Researcher: An arginine stands in a loop between the strands of this site, flanked by an acidic neighbour. The target is a single-stranded DNA-binding protein from Neolewinella, possibly just one domain of it, and the binder is a 69-residue minibinder.

Target sequence: MNTVTLVGRVPTDPVYHCTERGMDLTRIQLLTRDRRGQAHCHHCLAYGPAALALHEHLDAGNHLLIRGELLYRPHRIGERTVSRPYILVRGYSFLDVAVRHSISRGRPTAASGGG

Starting binder: RTVLVRYQGRPVEADIFEEPPGDEDLFDAIFRSDSGNLVLFHAERVGPRRWRVEIIDNLDDGPVEVIER

Backbone model:
Amino acid sequence: MNTVTLVGRVPTDPVYHCTERGMDLTRIQLLTRDRRGQAHCHHCLAYGPAALALHEHLDAGNHLLIRGELLYRPHRIGERTVSRPYILVRGYSFLDVAVRHSISRGRPTAASGGG
Amino acid sequence: RTVLVRYQGRPVEADIFEEPPGDEDLFDAIFRSDSGNLVLFHAERVGPRRWRVEIIDNLDDGPVEVIER
Repeated sequence: MNTVTLVGRVPTDPVYHCTERGMDLTRIQLLTRDRRGQAHCHHCLAYGPAALALHEHLDAGNHLLIRGELLYRPHRIGERTVSRPYILVRGYSFLDVAVRHSISRGRPTAASGGG
Repeated sequence: RTVLVRYQGRPVEADIFEEPPGDEDLFDAIFRSDSGNLVLFHAERVGPRRWRVEIIDNLDDGPVEVIER
């Protein structure tokens, strides 16, 4: 089992990219604080429908729940190759309240999902 | 930028969506399989014409081979 759940704040706007063949990707940073109040920045990757949803609904300063997988990718520093962590988004929830004129629902709910 | 790969016995063009500046030996790419699923992978060159490929995500979990870059 490889599952990570994080609740935090998005410090910068999501970075969206649509590839030449129309595939959507969104990168986000998510700040969490540990028990000592120290900030930790997590790099998250979403693709497909999740990338579009994050792109369309997130702004810097928003709060977000992420569920995903903790993965590592190779990264070169000079001649060295190191492993860098990132989170592949599997599900998300927008935690800021959307105000609507309808009484029947008070808050949007994002579907769990990968692309 | 694109890269040619072999997936399930067929050549497919994949879109590169991440790579270090000035380093063509390491990249991430994405393509759509014949079944319509998106396949994401990491690639690292380990020889002149040899690549180590790791699948990030794919419902059909099949090998991906970099043919030419």

How do they meet?

Modeller: That arginine is the target's R21, which pairs with the binder's E13 and D15. The binder's strands lay hydrophobic side chains against target M23, L25, L45, Y47, Y86 and L88, while other acidic binder residues reach target R27, R73, R76 and R90. All structures and binding changes here are computed, and none is confirmed by measurement.

Researcher: The start is our working design, and each trial is compared with the best so far. How does I30W alter the binder's recognition of the target?

Modeller: Predicted recognition worsens. I30, on the binder's third strand, rests against target M23 and L25. Tryptophan keeps M23, leaves L25, and reaches R21 while hydrogen bonding to T19. Despite some new contacts elsewhere, the binder's D15 loses its salt bridge to R21. The bulky ring probably disturbs that polar arrangement.

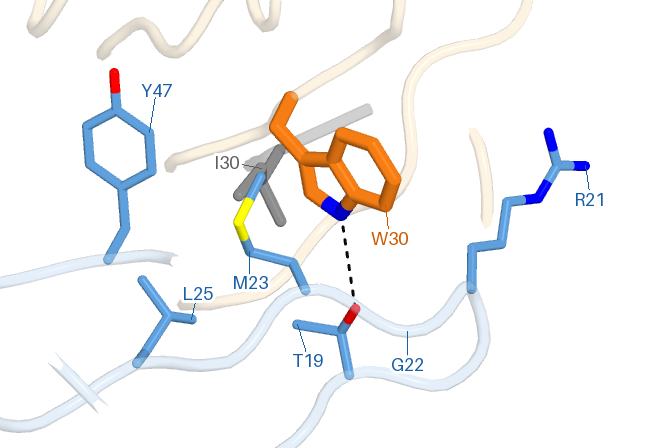
I30W beside target T19, R21, M23 and L25, with the old side chain gray, the new one orange and target residues blue. Dashes in these pictures mark polar contacts in a single prediction; the discussion ignores those that don't recur across predictions.

Researcher: Does E18A make the binder stickier?

Modeller: Yes, it is predicted to be stickier. E18, on the second strand, forms a salt bridge with target R27, which alanine only grazes. The contacts don't explain the gain, though an exposed salt bridge can be worth little once the cost of shedding water and immobilising a long side chain is paid. E18A joins the working design.

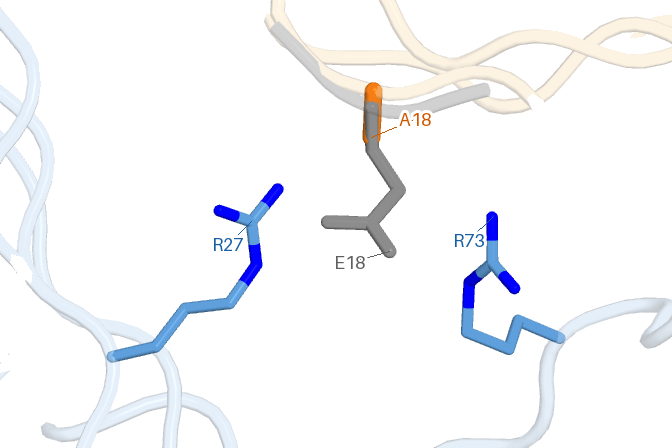
E18A with target R27 and R73.

Researcher: Does D15E/L26F make it a weaker binder?

Modeller: Yes, far weaker by prediction, with no reliable bound arrangement. D15, on the second strand, hydrogen bonds to target T19 and the backbone of R21, and pairs with R21's charge. L26, on the third strand, lies against target P74, H75 and R76. Glutamate keeps the charge but adds length, and phenylalanine adds bulk. Either could spoil a close fit.

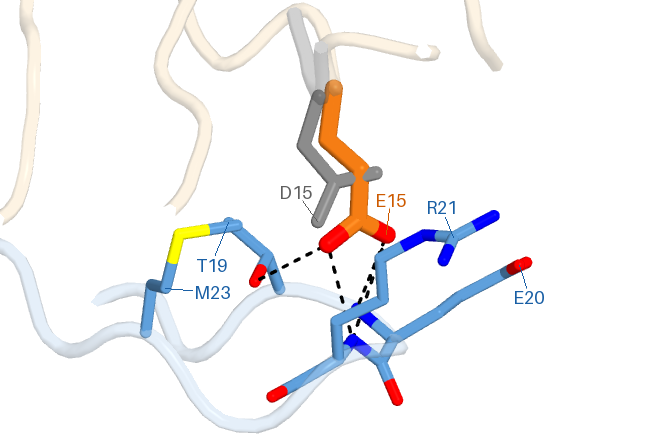
D15E with target T19, E20, R21 and M23.

Researcher: What does E13R/L38F do to recognition?

Modeller: Predicted recognition worsens sharply. On the second strand, the mutation at E13 replaces a salt bridge to target R21 with neighbouring positive charges, and the binder's D15 loses its bridge to R21 too. On the fourth strand, phenylalanine meets target M23 and Y47 just as L38 does. Repulsion is the likelier cause, but the mutations aren't separated.

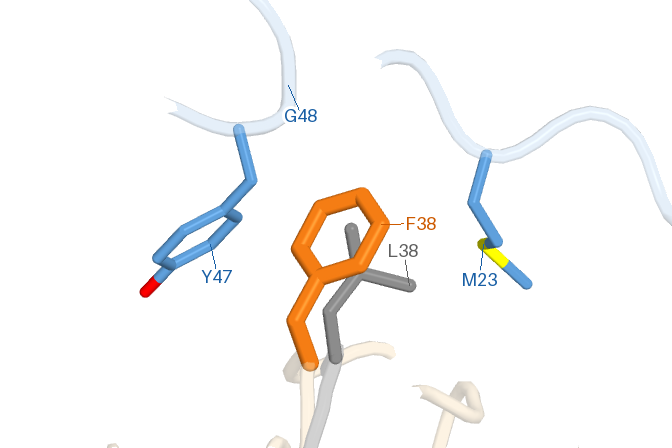
L38F with target M23, Y47 and G48.

Researcher: Is the binder stickier with F17H?

Modeller: No, it is expected to be much less sticky. F17, on the second strand, covers target L25 and L45. With histidine, the binder's placement becomes uncertain. A smaller, more polar ring is presumably a poor partner for those leucines.

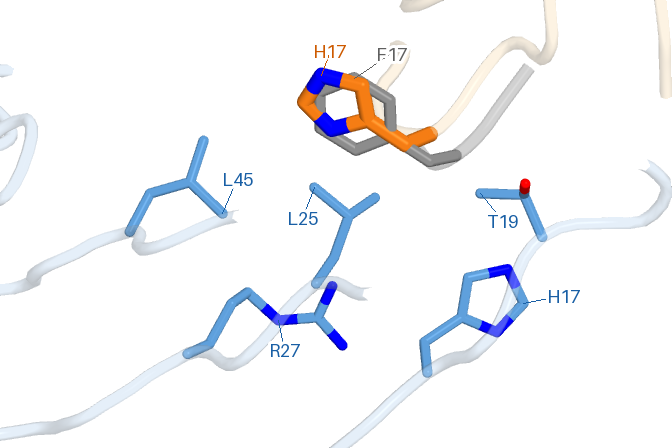
F17H with target H17, T19, L25, R27 and L45.

Researcher: Does D57Q weaken binding?

Modeller: Yes, predicted binding is far weaker, and no dependable complex emerges. D57, on the fifth strand, hydrogen bonds to target Y47, touches L88 and forms a salt bridge with R90. Glutamine can hydrogen bond, but it is longer and neutral, so it probably cannot serve both Y47 and R90 as aspartate does.

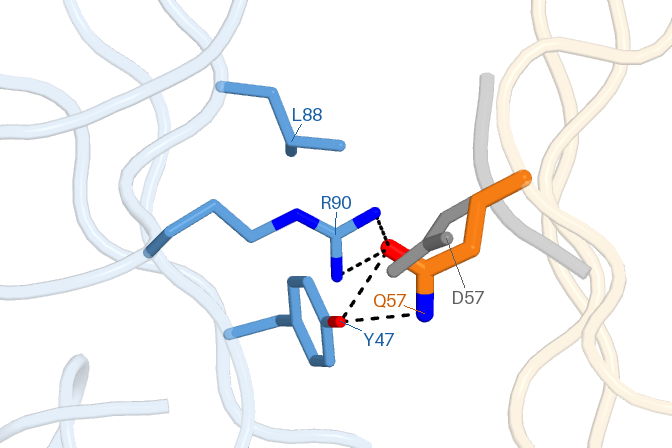
D57Q with target Y47, L88 and R90.

Researcher: How does R49D/I56L change recognition?

Modeller: It is predicted to be far worse, leaving the binding position unresolved. R49 is in a binder loop with no lasting target contact. I56, on the fifth strand, sits against target Y86 and L88. Leucine is equally large but branches differently and favors strands less. That makes I56L a suspect, although the loop's charge reverses at the same time.

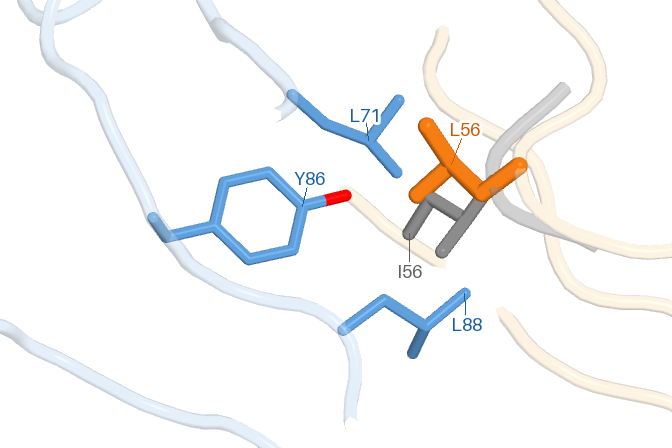
I56L with target L71, Y86 and L88.

Researcher: Does L26R/F31Y make it stickier?

Modeller: No, much less sticky in the prediction, with no trustworthy docking. Both positions are on the third strand. Arginine would put a positive charge where L26 meets target P74, H75 and the positive R76. F31 only skims target M23, and tyrosine adds a hydroxyl there. Repulsion from R76 is plausible, but neither mutation is isolated.

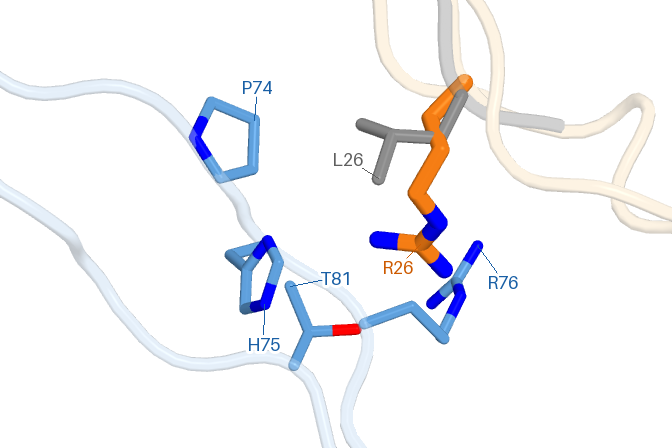
L26R, laid onto the earlier design's pose, with target P74, H75, R76 and T81.

Researcher: Is the F17I variant a weaker binder?

Modeller: Yes, it is predicted to be far weaker, again without a clear placement. Isoleucine is hydrophobic, yet it does not substitute for phenylalanine against target L25 and L45. Taken with histidine, this suggests that the position needs a broad, nonpolar ring.

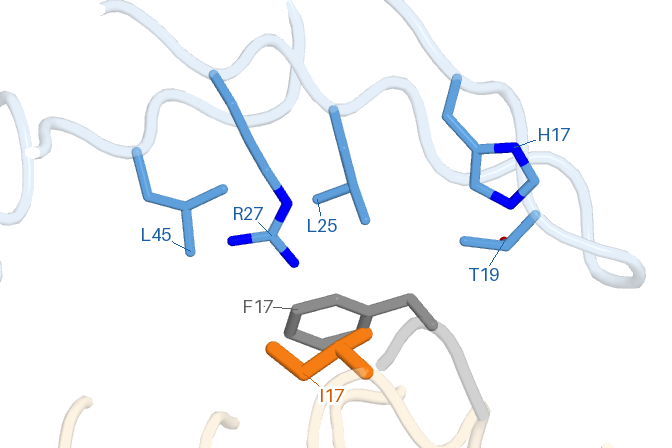
F17I with target H17, T19, L25, R27 and L45.

Researcher: How does recognition respond to I16E/D28N?

Modeller: Computed recognition falls steeply, and the bound geometry is uncertain. I16, on the second strand, just brushes target H17. D28, on the third, forms a salt bridge with target R73. Asparagine removes the charge for that pairing, while glutamate replaces a hydrophobic strand residue and might unsettle the binder's fold. Either or both could be responsible.

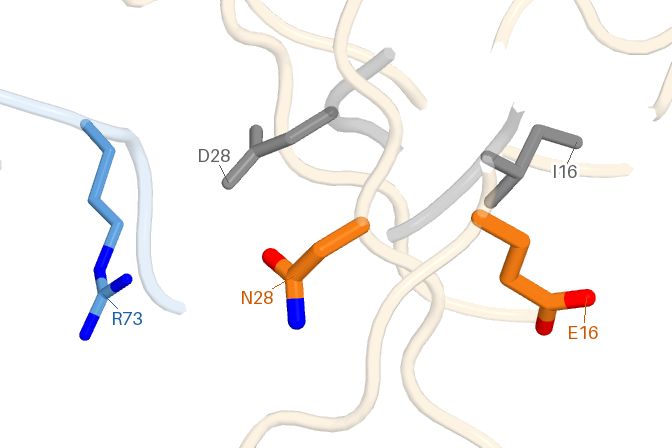
D28N and I16E with target R73.

Researcher: Does D15Q give a stickier binder?

Modeller: No, a far less sticky one is predicted, with no convincing complex. Glutamine lacks the charge that pairs with target R21, and its extra length may misplace the hydrogen bonds to T19 and the R21 backbone. A short acid seems to suit this loop, even with the target's negative E20 nearby.

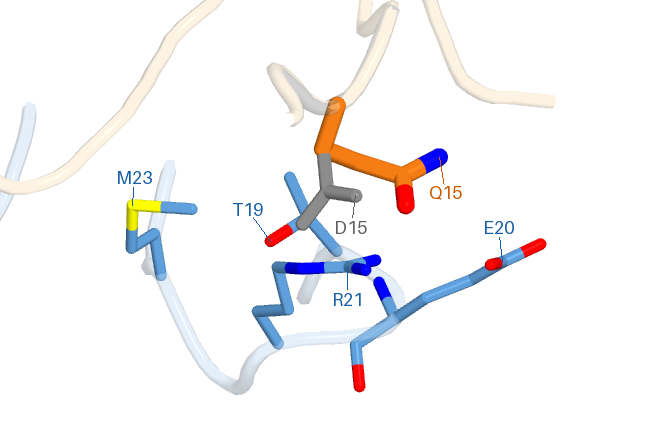
D15Q, laid onto the earlier design's pose, with target T19, E20, R21 and M23.

Researcher: Does H42N/L59P make it a weaker binder?

Modeller: No, a stronger one, by prediction. H42, on the fourth strand, touches target R73, P74 and Y86 and hydrogen bonds to Y86. Asparagine keeps only the P74 contact. In a binder loop, L59 has no persistent target contact, while proline lightly meets target Y47. The binder's P20 also gains contact with target R76, and its L26 leaves target H75.

The contacts offer no clear explanation. Proline may stiffen the loop, or the smaller asparagine may let the surfaces settle, but the credit belongs to the pair. Both join E18A in the working design.

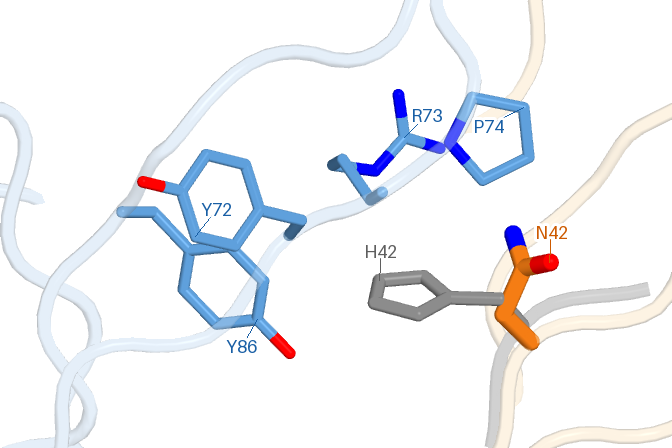
H42N with target Y72, R73, P74 and Y86.

Researcher: How does S33A affect recognition?

Modeller: Predicted recognition worsens greatly. Neither serine nor alanine at this third-strand position holds a contact with the target, so the interface doesn't explain it. The serine hydroxyl might support the binder's own shape.

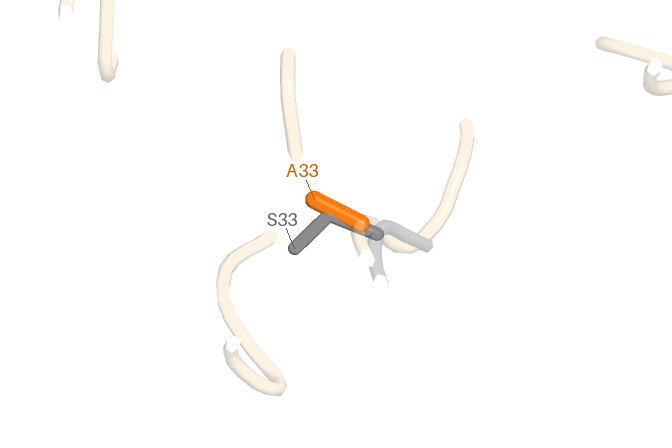
S33A, with no target residue close enough to be drawn.

Researcher: Does R49D alone make the binder stickier?

Modeller: No, it is expected to be about equally sticky, so the working design keeps R49. Neither side chain in this loop engages the target consistently. This points to I56L as the cause of the earlier loss with R49D/I56L, although the working design has changed since then.

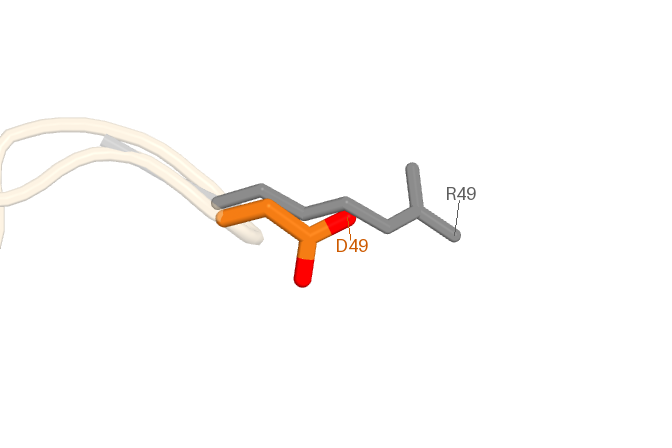
R49D, with no target residue close enough to be drawn.

Researcher: Is binding weaker with D57S?

Modeller: Yes, it is predicted to be weaker. The contacts with target Y47 and L88 disappear, and a backbone hydrogen bond to R90 replaces the salt bridge. Short serine and long glutamine both fall behind aspartate, which suggests that its negative charge matters, perhaps along with its reach.

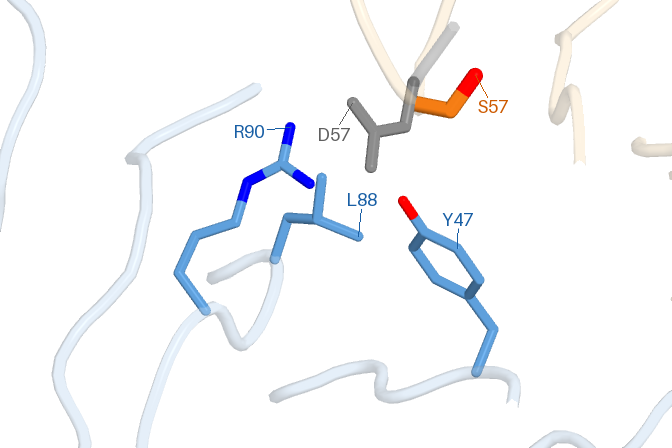
D57S with target Y47, L88 and R90.

Researcher: How does D15Q/R52Y alter recognition?

Modeller: Modelled recognition is far worse, and the binder cannot be placed reliably. R52, on the fifth strand, has no regular target contact, whereas D15 engages target T19 and R21. D15Q alone gave a large predicted loss earlier, so it probably suffices here. R52Y brings no evident rescue, and its own effect is unknown.

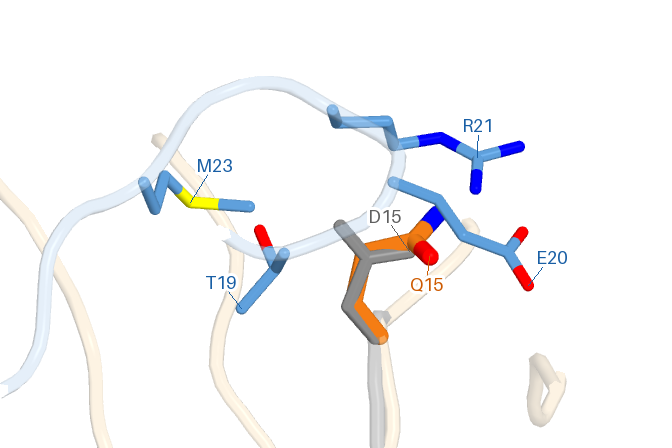
D15Q, laid onto the earlier design's pose, with target T19, E20, R21 and M23.

Researcher: Which design is best overall?

Modeller: The one carrying E18A/H42N/L59P. Its predicted binding is far better than the start's, and its interface is modelled with confidence.

Final binder: RTVLVRYQGRPVEADIFAEPPGDEDLFDAIFRSDSGNLVLFNAERVGPRRWRVEIIDNPDDGPVEVIER

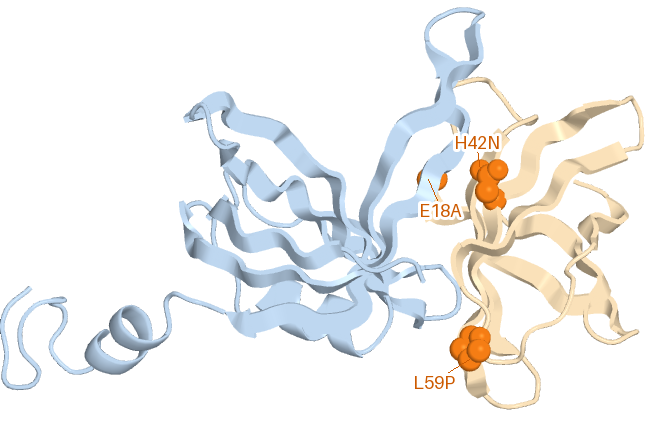
The whole final complex, with the target pale blue, the binder pale orange and the side chains that differ from the start as orange spheres.

Researcher: What does this target want from a binder?

Modeller: The predictions favor closely fitted hydrophobic residues bordered by acids that meet the target's arginines. The clearest preferences are binder D15 at target T19 and R21, binder D57 at Y47 and R90, and binder F17 over L25 and L45. Binder I30 suits M23 and L25 better than tryptophan does.

With less certainty, since their mutations came in pairs, the predictions favor keeping binder E13 opposite target R21, D28 opposite R73, L26 against P74 and R76, and I56 against Y86. Some polar contacts appear dispensable: alanine is preferred at binder position 18, and N42 with P59 is preferred despite the lost hydrogen bond to target Y86.

The predictions argue against neutralising binder D15 or D57, replacing its F17 with a smaller or more polar residue, and, more tentatively, placing positive charges beside the target's arginines. They also favor keeping the binder's S33, even though it has no lasting contact with the target.